Engineer: The target is large ribosomal RNA subunit accumulation protein YceD, from Psychromonas: MQKVKLPISVDSVRAANNRLEIEASLDKSLLSRLRESTNSINSDIDTYFSFNVDQQKLKIIEGKVSVAVELTCQRCNEPMTYQCESEFTYCPVLNKEQENNLPDVYEPIYYDENGEVNLHQIVEDELLLTLPQIAKHAIEECQYSNYESSFGEIEEEEERPNPFDALAQLKRK

The starting nanobody, numbered sequentially along its chain, is: QLQLVESGGGLVQAGGSMRLSCAASRNVVFPKVGWHRQAPGKQRELVAKIESDRIDYADSVKGRFTISRDNTKNTVYLQMNSLKVEDTAVYYCAALRLFESDPYWGQGTQVTVSS

Modelled complex:
């Protein structure tokens, strides 16, 4: 039986020299930090990695990750599906000097003790960065979707606390 | 620009064996690859697929055909044993990338099984 799995780690220099591309679905049970930060992980994780050499001869790692998770809507307090998606470009580094000299468009990542790069760490770190600080349905999908159309004329009805009003006051800018 | 190219087809007598190859034009490891075939006057049908950690075969080829892959050569294989006249078809390889909706198809290779 032949199986395509996303390796935990990779010799990124060799992979880049070979222009390797990997597409794999990663088992959701492997992402403990994401599971702890969500109500549930609703799908396996779609991953894409492309290893290449840039014009400055840096060995870069480009990729995409995608997963559906369940969060709790802060406006209506009901479950919501949230699609986590990220695209990224990493460049492995050996030390702080290399990190400091890295072009700004690349995210640094350190080689491990075996000289490899941990791909599962990249996947989980990128997905965690996609999680909203304040989770809300799209307006039309929330059972309180007409709430904002009241324009601050929210009546003294004894409804549940509305996290949207509190969260709207916390929104940046 | 990803292309799939089949090879290995031809004429074979019933009871014989043949191995088809499908090479990808880039060094890419696909999660979903497979072989389909289209006999004259019939619709294209799945023959065998590798989907992540599963291998599936059409009932008509189970025990006779084996799909495999060599990721170092970006090649998918179909080993066909105990060939029958009804296995005569154009065989196509296909691959599906996770972030694209349409599969990639090869141009096909003719397999003809004579009695």
């Amino acid at each position: 039986m032949q199986k395509v799995k996303l390796p935990i780690s990779v010799d990124s220099v060799r992979a880049a020299n070979n222009r390797l591309e990997i597409e794999a679905s990663l088992d959701k049970s492997l992402l403990s930090r994401l599971r702890e930060s969500t109500n549930s992980i609703n799908s396996d994780i779609d991953t894409y990695f492309s290893f290449n050499v840039d014009q400055q001869k840096l060995k870069i790692i480009e990729g995409k990750v995608s997963v559906a998770v369940e969060l709790t809507c802060q406006r209506c307090n009901e479950p919501m599906t949230y699609q986590c998606e990220s695209e990224f470009t990493y460049c492995p580094v050996l030390n702080k000097e290399q990190e400091n000299n890295l072009p700004d468009v690349y995210e640094p990542i350190y080689y491990d003790e075996n000289g490899e790069v941990n791909l599962h760490q990249i996947v989980e770190d990128e997905l965690l960065l996609t999680l909203p600080q304040i989770a809300k349905h799209a307006i039309e999908e929330c059972q309180y979707s007409n709430y904002e159309s009241s324009f601050g004329e929210i009546e003294e009805e004894e409804e549940r606390p509305n996290p949207f009003d509190a969260l709207a006051q916390l929104k940046r800018k | 620009q990803l292309q799939l190219v089949e090879s290995g087809g031809g004429l074979v007598q019933a009871g014989g064996s043949m191995r088809l190859s499908c090479a990808a034009s880039r060094n890419v490891v696909f999660p979903k690859v497979g072989w389909h075939r289209q006999a004259p006057g019939k619709q294209r049908e799945l023959v065998a697929k590798i989907e992540s950690d599963r291998i599936d075969y059409a009932d008509s080829v189970k025990g006779r055909f084996t799909i495999s892959r060599d990721n170092t050569k970006n090649t998918v294989y179909l080993q066909m044993n105990s060939l029958k006249v009804e296995d005569t078809a154009v065989y196509y390889c296909a691959a599906l990338r996770l972030f694209e909706s349409d599969p990639y198809w090869g141009q096909g290779t003719q397999v003809t099984v004579s009695s």

Analyst: Every structure and outcome here is a computed prediction, with no binding measurements behind it.

Engineer: Would a nanobody mutant with valine 28 to isoleucine outcompete the starting design?

Analyst: Yes, by a wide predicted margin, and it becomes the baseline. Both side chains rest against target Glu21 from the binder's CDR1 loop. Isoleucine's extra carbon may fill that space better, though no new contact accounts for so large a gain.

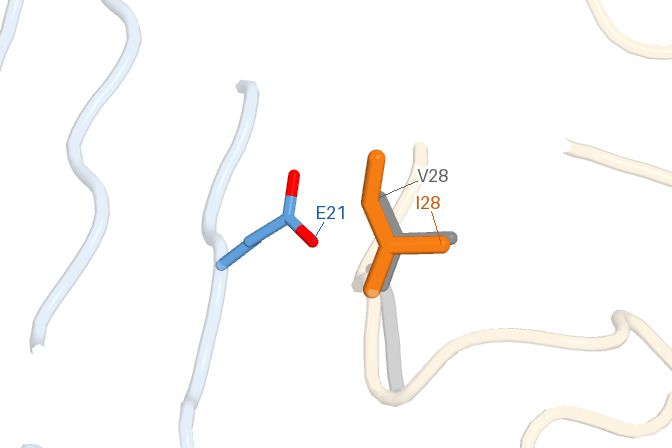
Valine 28 to isoleucine beside target Glu21, with the old binder overlaid on the new pose, the old side chain gray, the new orange and target residues blue. The close-ups each come from a single predicted structure, whose polar contacts are dashed; the discussion ignores those that don't recur across predictions.

Engineer: With valine 29 to isoleucine and arginine 54 to glycine, is it a worse binder?

Analyst: No, it is predicted to bind better, and both mutations carry forward. In CDR1, Ile29 keeps the backbone hydrogen bonds to target Glu21 and Glu23, and extends its nonpolar contact from target Val4 to Leu20 and Ile22. In CDR2, Arg54 has no steady partner, while Gly54 grazes target Lys3. Binder Phe99 gains a backbone hydrogen bond to target Glu23, and binder Asn71 loses one to target Gln2. Neither mutation can take the credit alone.

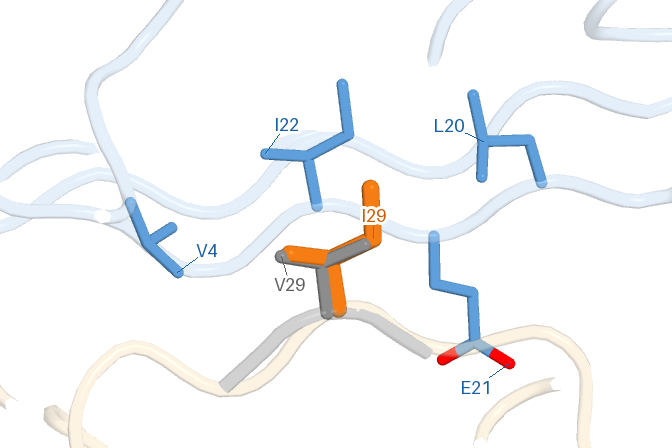
Valine 29 to isoleucine among target Val4, Leu20, Glu21 and Ile22.

Engineer: Summarise what arginine 97 to histidine does to binding.

Analyst: Greatly reduced binding is predicted, so arginine stays. This CDR3 residue trades packing and a salt bridge with target Glu23 for a hydrogen bond, and binder Phe99 loses its backbone bond there. A shorter, mostly neutral histidine is probably a poor substitute beside that negative charge.

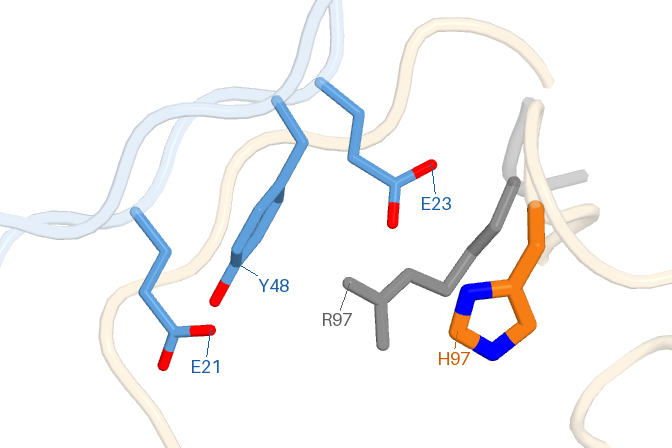
Arginine 97 to histidine with target Glu21, Glu23 and Tyr48.

Engineer: Would phenylalanine 99 to threonine outcompete the baseline?

Analyst: No, it is expected to lose heavily. In CDR3, Phe99 lies across target Asp46, Thr47, Tyr48, Lys64, Val65 and Ser66. Small, polar threonine probably cannot cover that strand surface, but the mutant has no reliable placement to inspect.

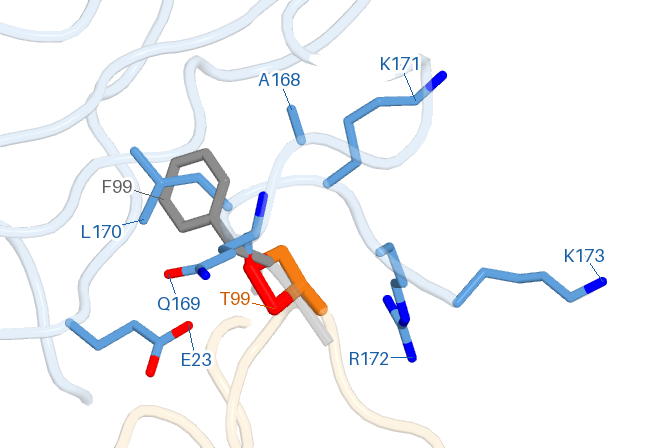
Phenylalanine 99 to threonine with target Glu23 and Ala168 through Lys173.

Engineer: After serine 52 to phenylalanine, is binding worse?

Analyst: No, predicted binding is about the same, and serine stays. In CDR2, Ser52 skims target Lys3, Val4 and Ser25, whereas the ring settles against Ser25. Binder Pro31 gains contact with target Val4 and binder Asn71 regains its bond to target Gln2, while binder Phe99 loses its backbone bond. These exchanges bring no clear benefit.

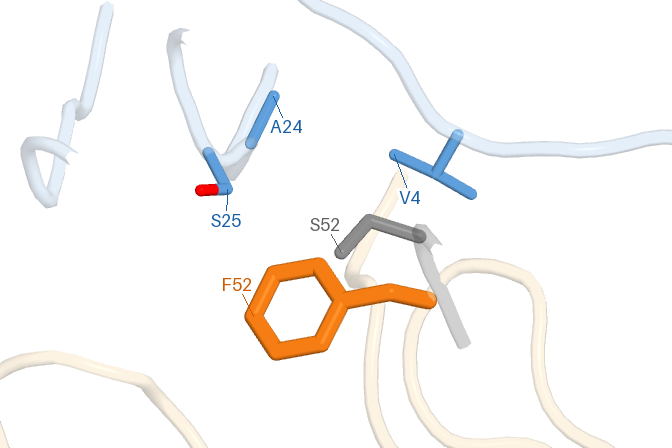
Serine 52 to phenylalanine near target Val4, Ala24 and Ser25.

Engineer: What is the consequence of asparagine 27 to aspartate with phenylalanine 30 to serine?

Analyst: Much weaker predicted binding, so neither is kept. In CDR1, Asn27 hydrogen-bonds to the backbones of target Asn18 and Glu21 and leans on Leu20, while binder Phe30 brushes target Val4 and Glu23. The mutant cannot be placed with confidence. Added negative charge near an acidic strand could hurt, as could losing the ring, but the effects are inseparable here.

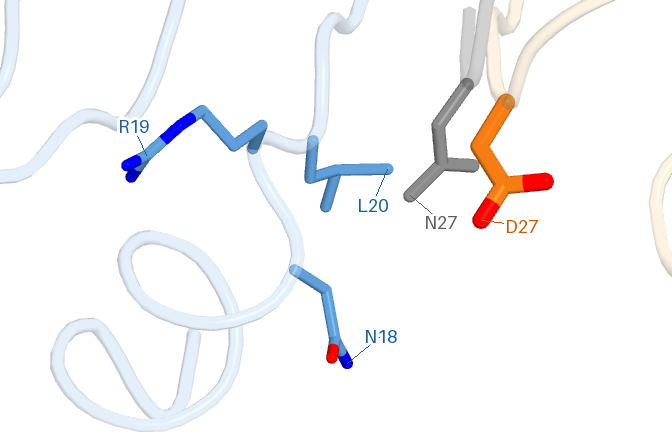
Asparagine 27 to aspartate beside target Asn18, Arg19 and Leu20.

Engineer: Would glutamate 51 to aspartate plus leucine 98 to proline beat the baseline?

Analyst: No, the pair is predicted to fall far behind, with no dependable pose. Glu51 in CDR2 only grazes target Lys3. Leu98 in CDR3 sits against target Glu23, Ala24 and Asp46 and makes a backbone hydrogen bond to Glu23. Proline might disrupt that arrangement, though this mutant does not isolate it.

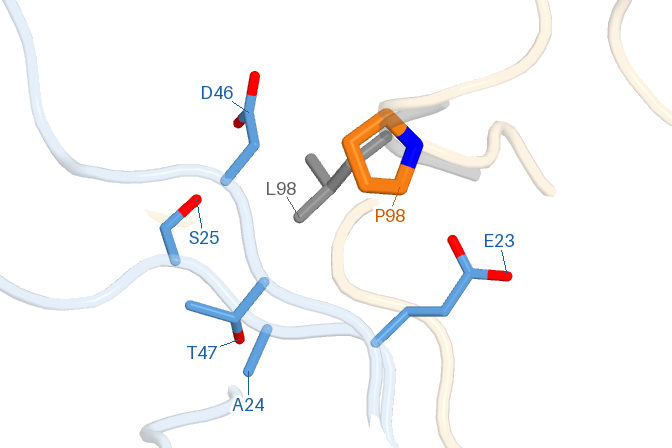
Leucine 98 to proline with target Glu23, Ala24, Ser25, Asp46 and Thr47.

Engineer: Does phenylalanine 30 to leucine make a worse binder?

Analyst: No, modelled binding improves, and this becomes the baseline. Either residue makes only glancing contact with target Val4 and Glu23, and binder Phe99 loses its backbone bond to Glu23. The contacts do not explain the gain, but they suggest that bond is dispensable.

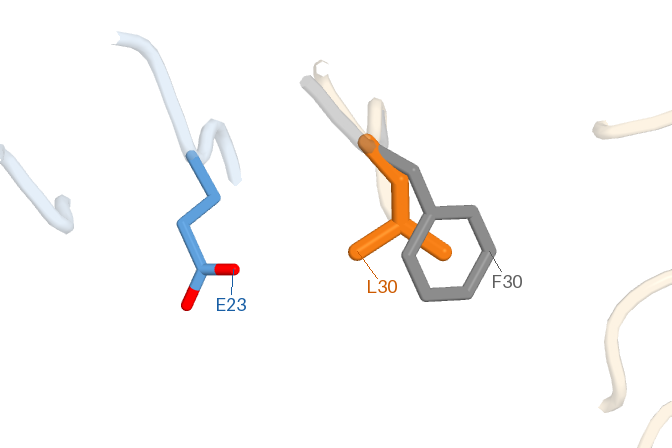
Phenylalanine 30 to leucine near target Glu23.

Engineer: Summarise the effect of leucine 98 to proline alone.

Analyst: Sharply reduced binding is predicted, so leucine stays. Proline still touches target Asp46 but gives up the packing against Glu23 and Ala24 and the backbone hydrogen bond. Its ring restricts the backbone and leaves no amide hydrogen to donate, which could suffice to explain the earlier pair's result too.

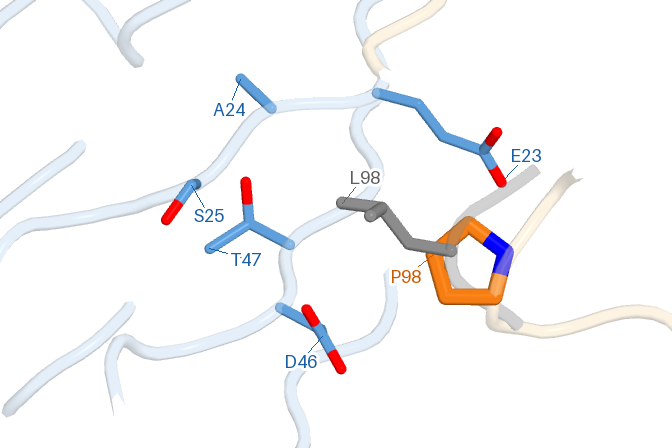
Leucine 98 to proline alone, with target Glu23, Ala24, Ser25, Asp46 and Thr47.

Engineer: Would isoleucine 28 to histidine outcompete the baseline?

Analyst: No, it is predicted to lose, and isoleucine stays. Histidine still lies against target Glu21 and adds hydrogen bonds to Glu21 and Glu23. Those bonds may not repay the cost of stripping water from the polar groups. Together with the valine result, this suggests a preference for ample nonpolar bulk.

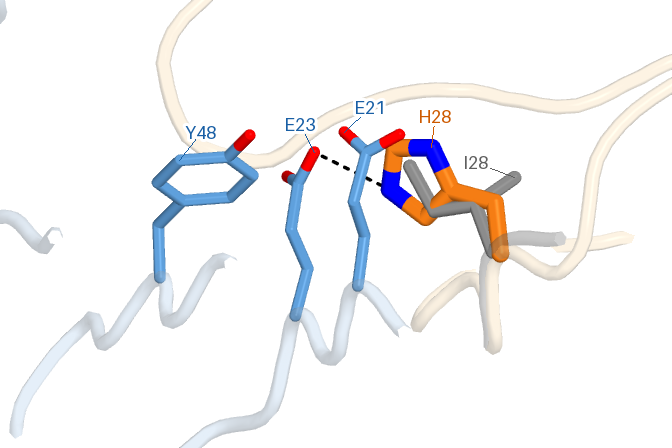
Isoleucine 28 to histidine with target Glu21, Glu23 and Tyr48.

Engineer: After phenylalanine 99 to aspartate, is it a worse binder?

Analyst: Yes, its computed binding is far worse. The ring's broad contact gives way to a salt bridge with target Lys64, and the new negative charge sits near target Glu23. Lost packing and repulsion probably outweigh the ion pair.

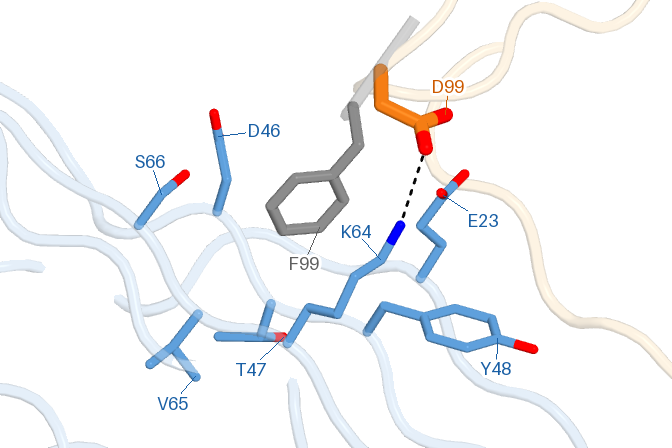
Phenylalanine 99 to aspartate among target Glu23, Asp46, Tyr48 and Lys64.

Engineer: What does isoleucine 29 to histidine mean for binding?

Analyst: Essentially unaltered binding is predicted, and the baseline keeps isoleucine. The pose shifts and contact with target Ile22 disappears, but histidine retains target Val4 and Leu20 and the backbone bonds to Glu21 and Glu23. That backbone pairing may matter more than the exact side chain.

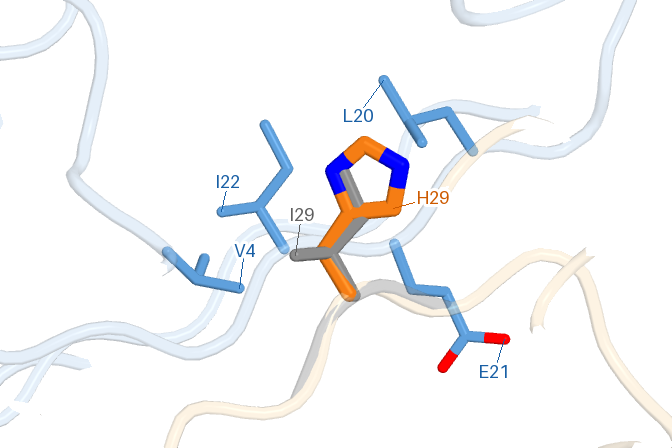
Isoleucine 29 to histidine among target Val4, Leu20, Glu21 and Ile22, with the old binder overlaid on the new pose.

Engineer: Would phenylalanine 99 to alanine win against the baseline?

Analyst: No, it is expected to lose by a long way. Alanine gives up the ring's whole patch and scarcely reaches target Glu23. Since it adds no charge or polarity, lost surface coverage is the likeliest cause shared with threonine and aspartate.

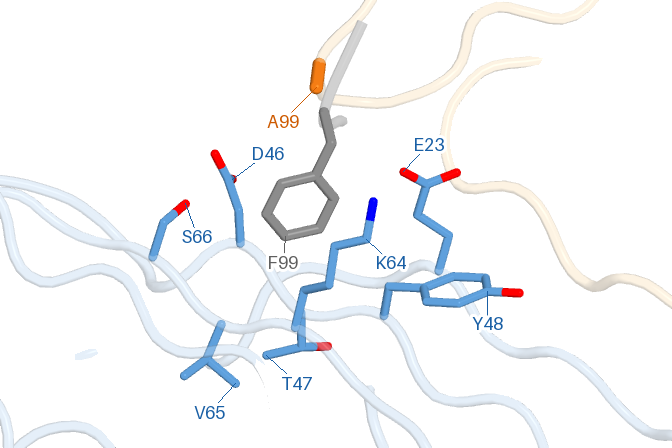
Phenylalanine 99 to alanine among target Glu23, Asp46, Tyr48 and Lys64.

Engineer: With proline 31 to aspartate and valine 33 to leucine, is binding worse?

Analyst: Yes, far worse in the prediction, so both CDR1 mutations are dropped. Pro31 rests on target Glu23, while binder Val33 has no consistent target contact. The mutant's placement is uncertain. Aspartate might repel the glutamate or loosen the loop, and leucine might disturb the nanobody's own packing.

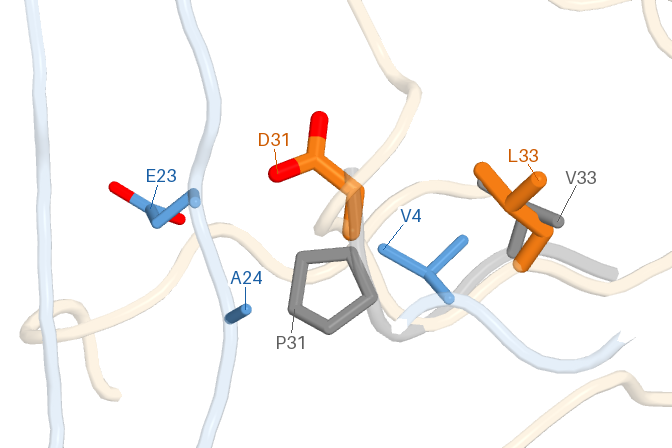
Proline 31 to aspartate and valine 33 to leucine near target Val4, Glu23 and Ala24, with the mutant overlaid on the baseline pose.

Engineer: Summarise serine 52 to tryptophan together with leucine 98 to histidine.

Analyst: Strongly reduced binding is predicted, and neither carries forward. In a shifted pose, Trp52 lies against target Ala24 and Ser25, where serine only skims Lys3. Binder His98 keeps the backbone bond to target Glu23 and touches and hydrogen-bonds Asp46, but loses leucine's packing against Glu23 and Ala24. Either that loss or tryptophan's bulk could be responsible.

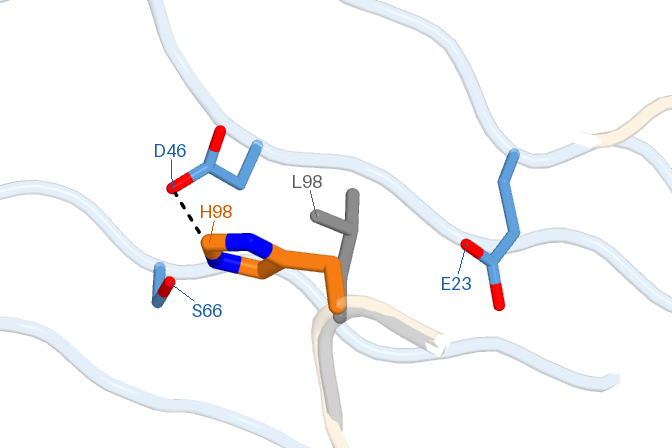
Leucine 98 to histidine with target Glu23, Asp46 and Ser66, with the old binder overlaid on the new pose.

Engineer: Would leucine 30 to histidine outcompete the baseline?

Analyst: No, it is predicted to lose badly. Leucine's light touch on target Val4 and Glu23 becomes a hydrogen bond to Glu23, and binder Ile29 loses contact with target Ile22. A polar residue here may unsettle the loop, though these small contact changes hardly explain the size of the drop.

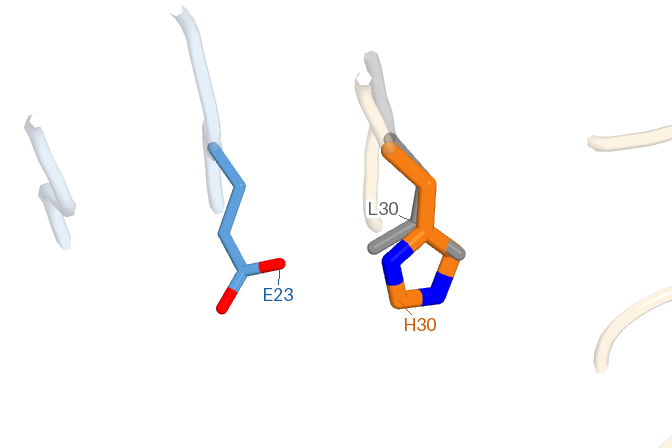
Leucine 30 to histidine beside target Glu23.

Engineer: Which design comes out best overall?

Analyst: The one combining valine 28 to isoleucine, valine 29 to isoleucine, phenylalanine 30 to leucine and arginine 54 to glycine. It is predicted to bind far better than the start, with a confidently modelled interface. Its sequence is: QLQLVESGGGLVQAGGSMRLSCAASRNIILPKVGWHRQAPGKQRELVAKIESDGIDYADSVKGRFTISRDNTKNTVYLQMNSLKVEDTAVYYCAALRLFESDPYWGQGTQVTVSS

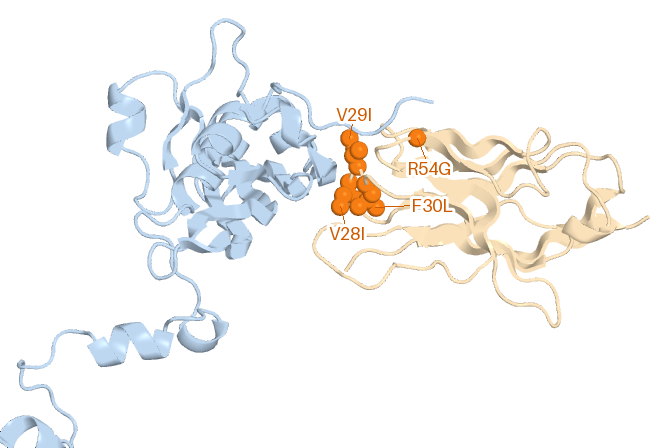
The final complex, with the target pale blue, the binder pale orange and side chains that differ from the start as orange spheres.

Engineer: What does this target want from a binder?

Analyst: The predictions favor two loops meeting at the target strand that carries Glu21 and Glu23. In CDR1, Asn27 and Ile29 pair with its backbone, Arg26 forms a salt bridge to target Glu21, and Pro31 rests on target Glu23. Isoleucine is preferred at binder position 28 and leucine at 30, while 29 also tolerates histidine.

In CDR3, they favor positively charged Arg97 facing target Glu23, nonpolar Leu98 with its backbone free to hydrogen-bond, and the large ring of Phe99 across the target surface around Tyr48 and Lys64.

They disfavor small or acidic residues at binder position 99, proline at 98, and histidine at 28, 30 or 97. Despite the target's charged surface, a new polar contact is generally predicted to be a poor trade for nonpolar packing or an existing salt bridge.